# A minibinder against angiopoietin 2b

The binder covered a broad surface of angiopoietin 2b from Percomorphaceae. An exposed strand ran through the middle of it, with hydrophobic side chains and a helix alongside, and charged and polar residues around the rim.

Target sequence: MLVFRHVNRLLALEARYGKELQGLQSEKQQLQDLLERQSSLVTQLQGELGSSTLNSTTLQKQQAVLTDTVQQLLAKVSQKKSLTFRDCADILRSGVKESGVYPIHLYNTTQDVKVFCDMKTRGGGWTVVQHRRNGSVDFHRAITKSISDS

Starting binder: MSRRERVDEILAAMFREFRRDGFTNSEPPPDAEGFRVREQIVSDDGEIVIATNLDNPDIEYALIRPID

Computed backbone of the complex, before any changes:
């Protein structure tokens, strides 16, 4: 009687642990499936990020090329204008109406200089030059010397 | 020599004469109230105004425009 009762308790305990083990195996399988789905999503997102990074890098390279091209075109336009412009009056006649610093081509030289152009005062077209006086030369002397030397 | 070539020579002479003396050519002059006109030359060669900065009399300006 006691032995039969003990055997029945052991059988009931074994059934309980068997059911619990089966539940743990099912939960393990569900976690494995979830892990596989998450791994697949990470791989897909990494691929999409890689494509987006390549597209961004390509756009940055295209923007750099465009910036360089615009800078080269601006340099060519500036060089062409300086080759045809001897003073600020020439620049004004070309349609430039803003006062500011512009390149001009000095007579009988191979170089351009930057000068301030006053496009507003008394009809504009003034080539403005300044210097710090040191007592040896001033603008009046330089102008009268140039006139007499010709 | 044409009037145009004459003004060009005056500009070139100014840059040549003053290059060594701390010549500056890229800053705006003051408004009319900030400088004093010393001389105005109007001739067949062009119009030249010579002025000094009222706040710093060591700074001299030449404003040059050809007459068309």
């Amino acid at each position: 009687m006691l032995v039969f009762r003990h055997v029945n308790r052991l059988l009931a305990l074994e059934a309980r642990y068997g059911k619990e083990l089966q539940g743990l195996q099912s939960e393990k399988q569900q976690l494995q499936d979830l892990l596989e789905r998450q791994s697949s999503l990470v791989t897909q997102l990494q691929g999409e990020l890689g494509s987006s990074t390549l597209n961004s890098t390509t756009l940055q390279k295209q923007q750099a090329v465009l910036t360089d091209t615009v800078q080269q075109l601006l340099a060519k336009v500036s060089q062409k204008k300086s080759l045809t412009f001897r003073d600020c009056a020439d620049i004004l006649r070309s349609g430039v109406k803003e006062s500011g610093v512009y390149p001009i081509h000095l007579y009988n030289t191979t170089q351009d200089v930057k000068v301030f152009c006053d496009m507003k005062t008394r009809g504009g077209g003034w080539t403005v030059v300044q210097h710090r006086r040191n007592g040896s030369v001033d603008f009046h002397r330089a102008i009268t010397k140039s006139i007499s030397d010709s | 020599m044409s009037r145009r070539e004459r003004v060009d020579e005056i500009l070139a002479a100014m840059f040549r004469e003053f290059r060594r003396d701390g010549f500056t050519n890229s800053e705006p002059p003051p408004d009319a109230e900030g400088f004093r006109v010393r001389e105005q030359i109007v001739s067949d060669d062009g119009e030249i105004v010579i002025a000094t900065n009222l706040d710093n009399p060591d700074i001299e300006y030449a404003l040059i425009r050809p007459i068309d």

The binder's third strand paired with target T127, V129 and H131. Its helix lay across the neighbouring hydrophobic patch, and the long loop after the helix reached target F116. Residues numbered up to 68 here are the binder's, and higher numbers are the target's.

All structures and binding effects described here were computed, and none was measured in a laboratory. Each trial made replacements in the incumbent, the best design up to that point.

## The pairing strand and the long loop

Trial 1, Y61L/R65Y, gave a poorer predicted binder. Both positions lay on the third strand. L61 kept the tyrosine's contact with target Q130 and added V128. Y65 still rested on G125 and W126, but lost the hydrogen bonds that arginine had made to the backbone of R122 and G124. That loss may have mattered, since an arginine's long reach and donor groups suit exposed backbone carbonyls.

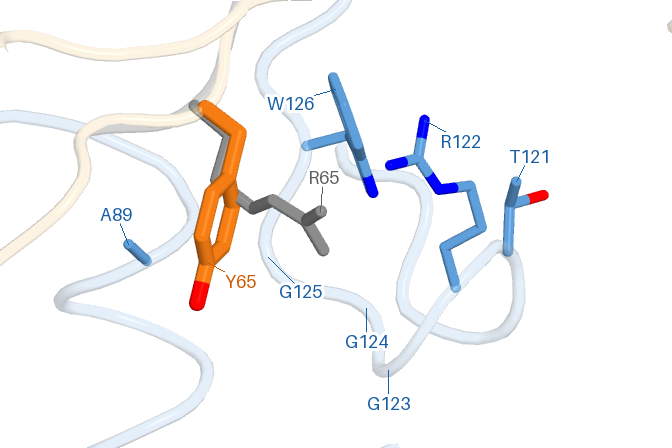
R65Y near target R122, G124, G125 and W126, with the old side chain in gray, the new one in orange and target residues in blue. The close-ups each come from a single predicted structure, whose polar contacts are dashed; the description keeps to bonds found in a majority of the models.

In trial 2, P28F/E39L was predicted to weaken binding greatly, and no reliable pose emerged. Loop residue P28 had lain against target F116, while E39 on the first strand had hydrogen-bonded to H140. Phenylalanine is bulkier than proline and restrains a loop less, and leucine cannot form that bond, so either could have been responsible.

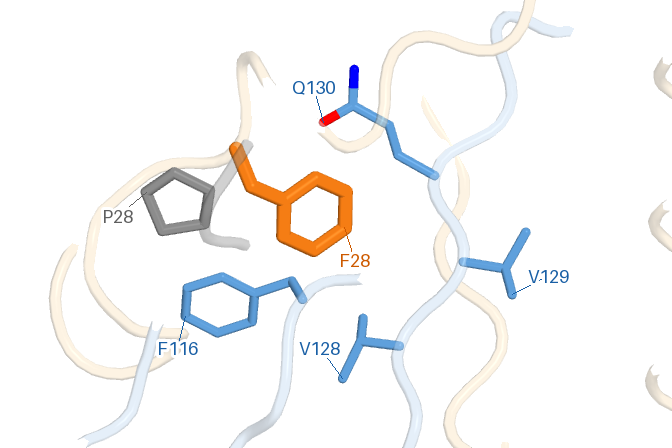
P28F beside target F116, V128, V129 and Q130.

Trial 3, D8N/P29L, ranked better and became the incumbent. On the helix, D8 had formed a salt bridge with target R86 but sat near the negative D87. Neutral N8 instead hydrogen-bonded to the backbone of R86, H105 and Y107, probably helped by an amide's ability to donate as well as accept. In the loop, L29 retained proline's contacts with F116 and V128 and also reached D118. Either replacement may have contributed.

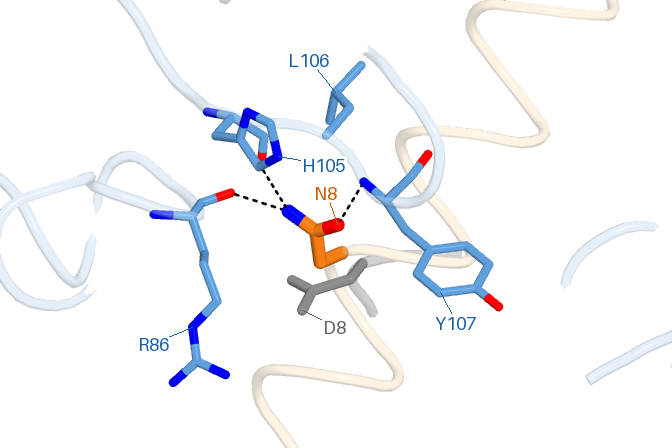
D8N among target R86, H105, L106 and Y107.

E60G/I64V, in trial 4, was predicted to boost binding and was also carried forward. Both third-strand positions kept their backbone hydrogen bonds, G60 with target H131 and V64 with T127. Glycine gave up the glutamate's packing on R133 and F139 and its salt bridge to R133. Smaller side chains may have let the binder settle differently, as M14 now reached I147, but the contacts did not clearly explain the gain.

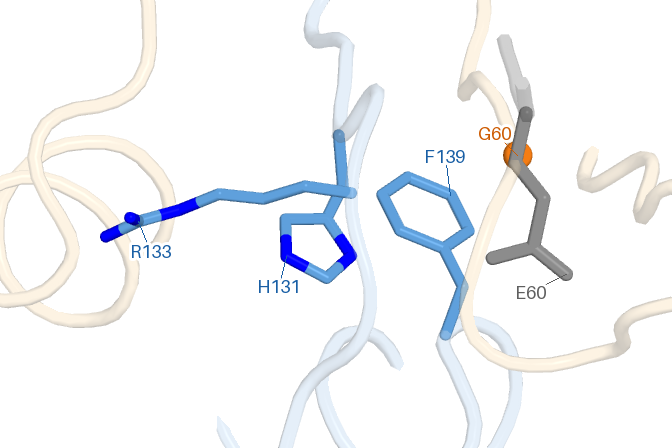
E60G next to target H131, R133 and F139.

## The helix and the rim of the site

Trial 5, E17Q/E27G, left predicted binding about the same, and the incumbent stayed. Helix position 17 exchanged contact with target S146 for A142. In the loop, G27 lost the packing against R132 but preserved the hydrogen bond to Q130, which came from its backbone and needed no side chain.

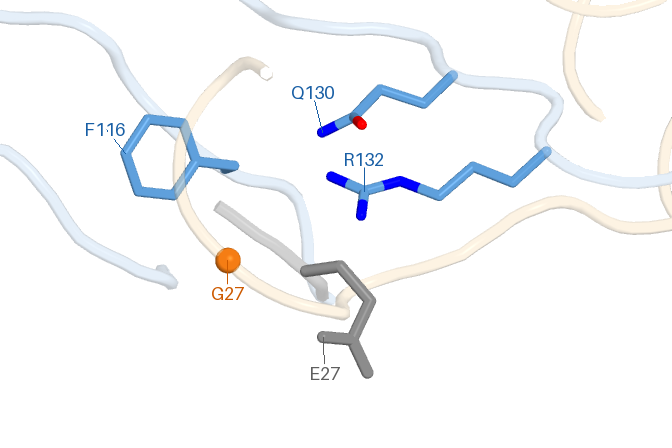
E27G near target F116, Q130 and R132.

The design in trial 6, R19Y/E39D, was expected to be a weaker binder. Helix position 19 had no consistent contact with the target as either residue. E39 had both packed against and hydrogen-bonded to target H140, whereas D39, shorter by a methylene, made no lasting contact. Reduced reach was a plausible cause, although an indirect effect of Y19 remained possible.

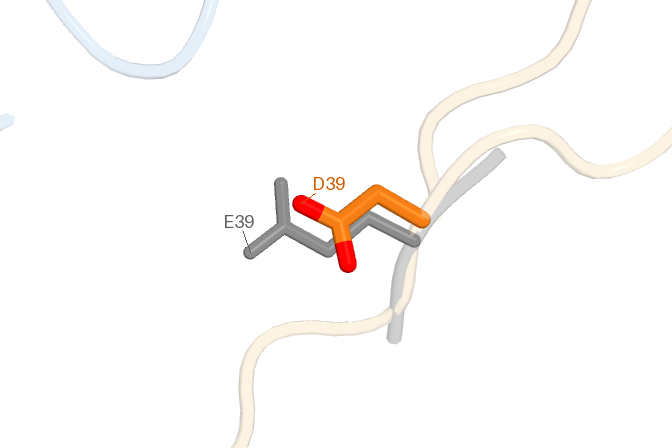
E39D, with the old binder laid onto the new pose and no target residue close enough to be drawn.

With L11Y/T24D, trial 7 ranked far worse and yielded no dependable model of the complex. L11 on the helix had packed against target T127, while loop residue T24 had only grazed Q130. A large ring with a polar tip may have fitted poorly in the leucine's place, though the new charge in the loop could also have interfered.

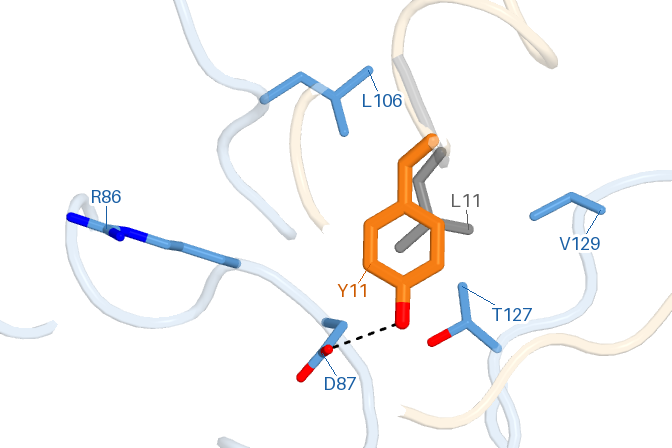
L11Y with target R86, D87, L106, T127 and V129.

A13R/E27G made little difference to the ranking in trial 8 and was not kept. A13 on the helix had touched target S146 and S150. Arginine contacted S146 and D149 and hydrogen-bonded to the S146 backbone, suggesting that this edge had room for a long side chain. G27 again held its backbone bond to Q130 while losing contact with R132.

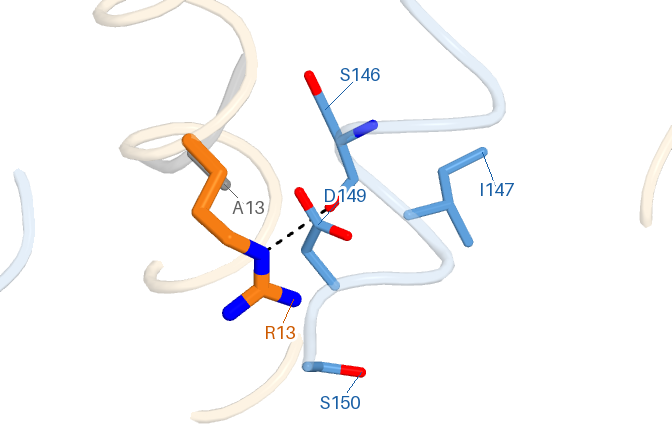
A13R alongside target S146, I147, D149 and S150.

## The strand ends and the early helix turns

Trial 9, G60K/R65M, was predicted to diminish binding. K60 maintained the strand pairing with target H131, added hydrogen bonds to the backbone of G135 and V137, and packed on F139. M65 covered G125 and W126 but, like the earlier tyrosine, lacked the bonds to R122 and G124. The repeated loss pointed toward a role for R65, although lysine at 60 might have carried its own cost.

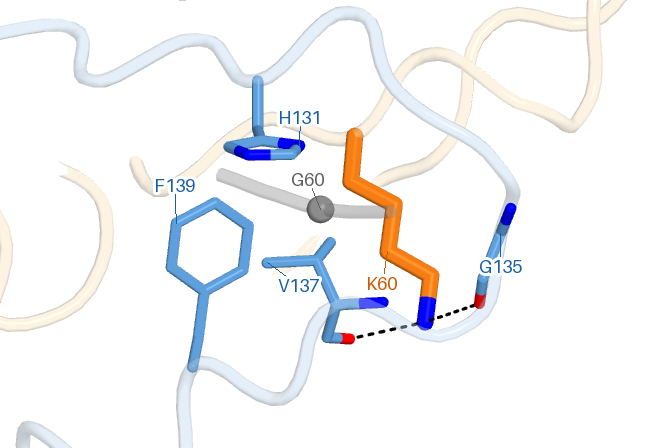
G60K beside target H131, G135, V137 and F139.

N8Q/L11K produced a much poorer predicted binder in trial 10, with no convincing pose. Glutamine lengthened the amide that had bonded to the backbone of target R86, H105 and Y107, possibly spoiling its geometry. Lysine put a charge where leucine had packed on T127. Either change to this face of the helix might have unseated it.

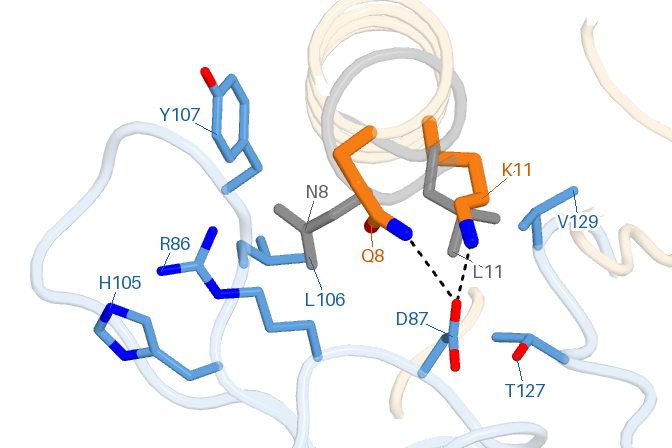
N8Q/L11K with target R86, D87, H105, L106, Y107, T127 and V129.

Trial 11, E9R/I10Q, was predicted to strengthen binding and supplied the next incumbent. R9 lay against target Y107, as the glutamate had, and Q10 only brushed I147 and S150, as the isoleucine had. Arginine can interact favorably with an aromatic ring, and glutamine suits an exposed helix position, but the nearly unchanged contacts left the reason uncertain.

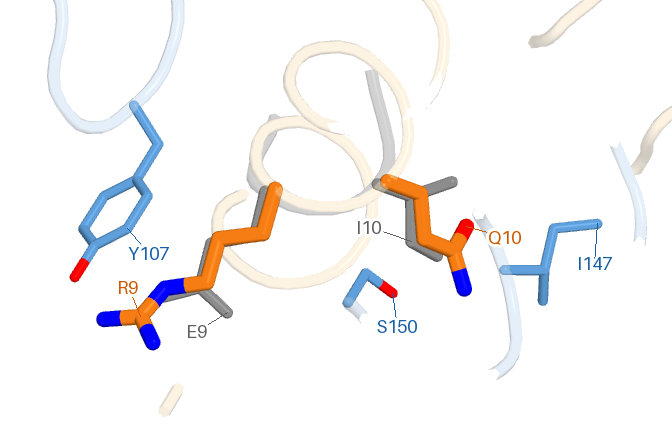
E9R/I10Q near target Y107, I147 and S150.

## The sheet and the target's helix

In trial 12, R38Q/D58Q ranked about level with the incumbent, which was retained. On the first strand, Q38 still touched target H140 but lost the salt bridge to D138. In the loop before the third strand, Q58 held on to G135 while losing contact with H131 and N134. These polar contacts appeared dispensable, perhaps because water competes for such groups.

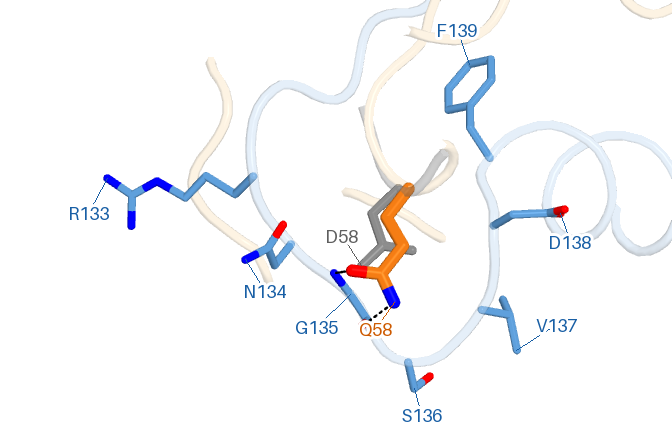
D58Q by the target segment from R133 to F139.

M14L/E39D ranked worse in trial 13. M14 had extended from the binder's helix to target V129, I143 and I147. The shorter, branched leucine touched I143 and S146, missing V129 and I147. D39 kept its hydrogen bond to H140 this time but no longer packed against it. Poorer hydrophobic filling, reduced contact with the histidine, or both could have accounted for the decline.

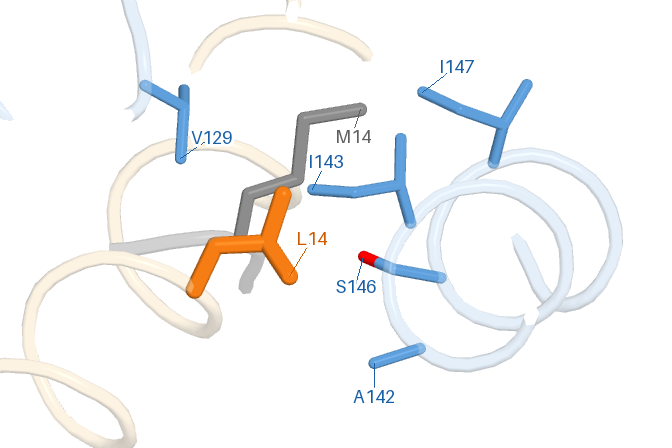
M14L among target V129, A142, I143, S146 and I147.

Predicted binding was essentially unchanged by E47L/Y61F in trial 14, and the pair was dropped. On the second strand, L47 preserved the contact with target W126 without the salt bridge to R122. F61 lay on Q130 just as tyrosine had, so the hydroxyl seemed unnecessary.

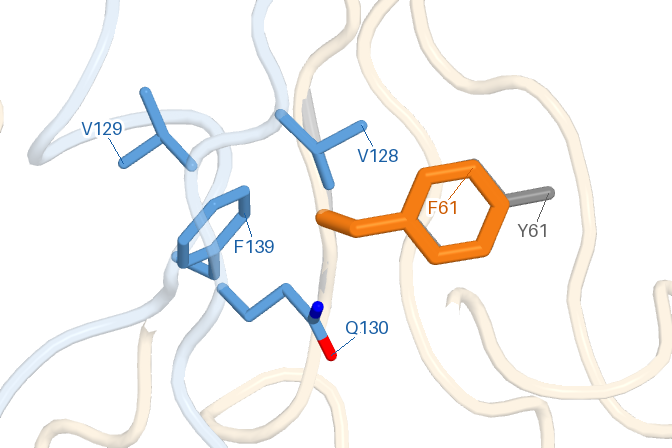
Y61F near target V128, V129, Q130 and F139.

## The helix ends and the long loop

Trial 15, E5Y/E27Q, was expected to be a far weaker binder. Helix position 5 went from skimming target R86 to packing on Y107. Q27 lost the backbone bond to Q130 and the packing and salt bridge with R132, and neighbouring P28 also lost its bond to R132. Glycine at 27 had been tolerated in an earlier incumbent, so loss of charge alone was a doubtful explanation. A displaced loop, or an effect of Y5 on the helix, was possible.

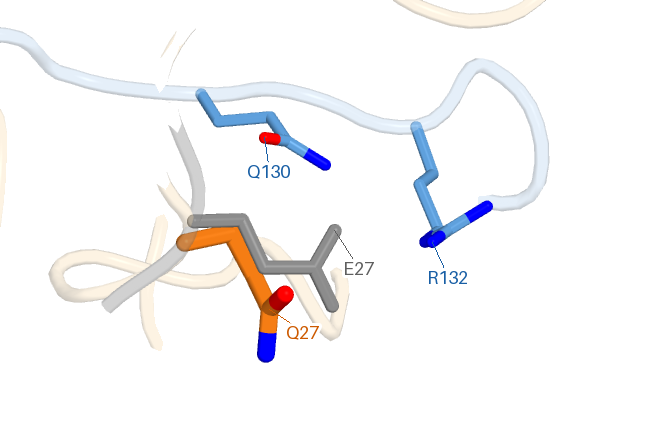
E27Q beside target Q130 and R132.

R4Y/L11Y, in trial 16, was predicted to diminish binding sharply. Y4 packed on target R86, D90 and R93 and hydrogen-bonded to D90 and R93, but gave up the arginine's salt bridges with D87 and D90. Y11 left T127 and bonded to D87, and farther along the helix M14 lost I143. The new hydrogen bonds probably could not compensate for lost charge pairing and disturbed packing.

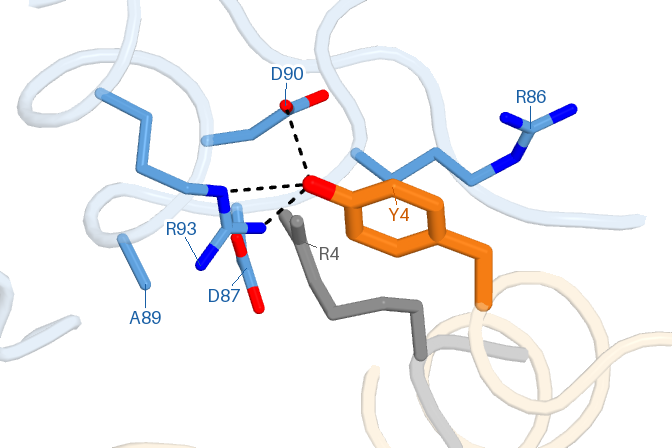
R4Y with target R86, D87, A89, D90 and R93.

Trial 17, R16M/F23W, ranked much the same as the incumbent and was not adopted. Helix position 16 had no sustained target contact before or after. In the loop, F23 had only lightly touched target Q130, and W23 was similarly marginal at R133, consistent with the lack of effect.

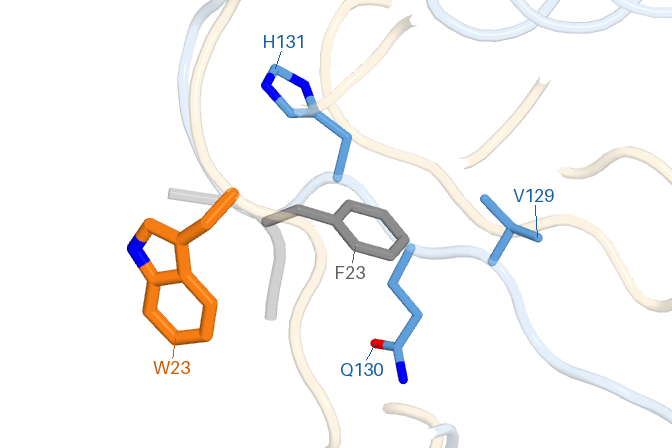
F23W near target V129, Q130 and H131.

## The interface as a whole

The best design came from trial 11 and combined D8N/E9R/I10Q/P29L/E60G/I64V. It ranked far better than the starting binder, and its interface was predicted with confidence.

Final binder: MSRRERVNRQLAAMFREFRRDGFTNSEPLPDAEGFRVREQIVSDDGEIVIATNLDNPDIGYALVRPID

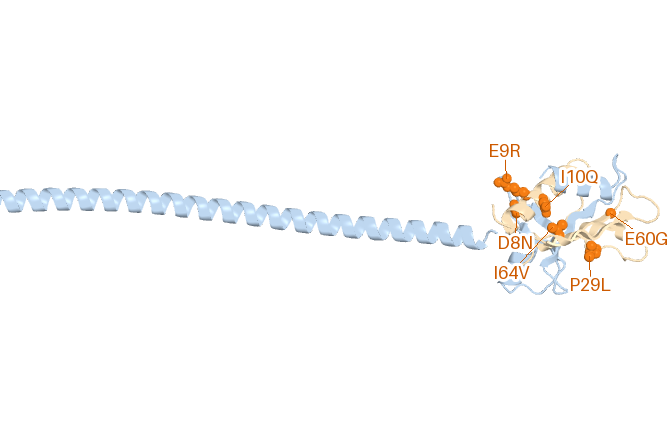
The whole final complex, with the target in pale blue, the binder in pale orange and side chains that differ from the start as orange spheres.

Because replacements came in pairs, the preferences at single positions remained inferences. The predictions favored a strand whose backbone paired with target H131, V129 and T127, using small residues at binder positions 60, 62 and 64. Around it, binder L11, M14, F15, F18 and I50 supplied hydrophobic cover for target L106, V115, T127, V129, F139, I143 and I147.

At the rim, the predictions favored a short neutral amide at binder position 8 for the target backbone at R86, H105 and Y107, arginine at 4 for D87 and D90, glutamate at 39 for H140, and arginine at 65 for the backbone of R122 and G124. They also favored R9 and Q10 together, and a loop with P28 on target F116 and L29 on V128. Binder positions 13, 16, 17, 23, 38, 47 and 58 tolerated the changes tried.

The predictions argued against tyrosine or lysine at binder position 11, leucine at 14, aspartate or leucine at 39, loss of arginine at 4 or 65, and changes that drew the long loop away from target Q130 and R132.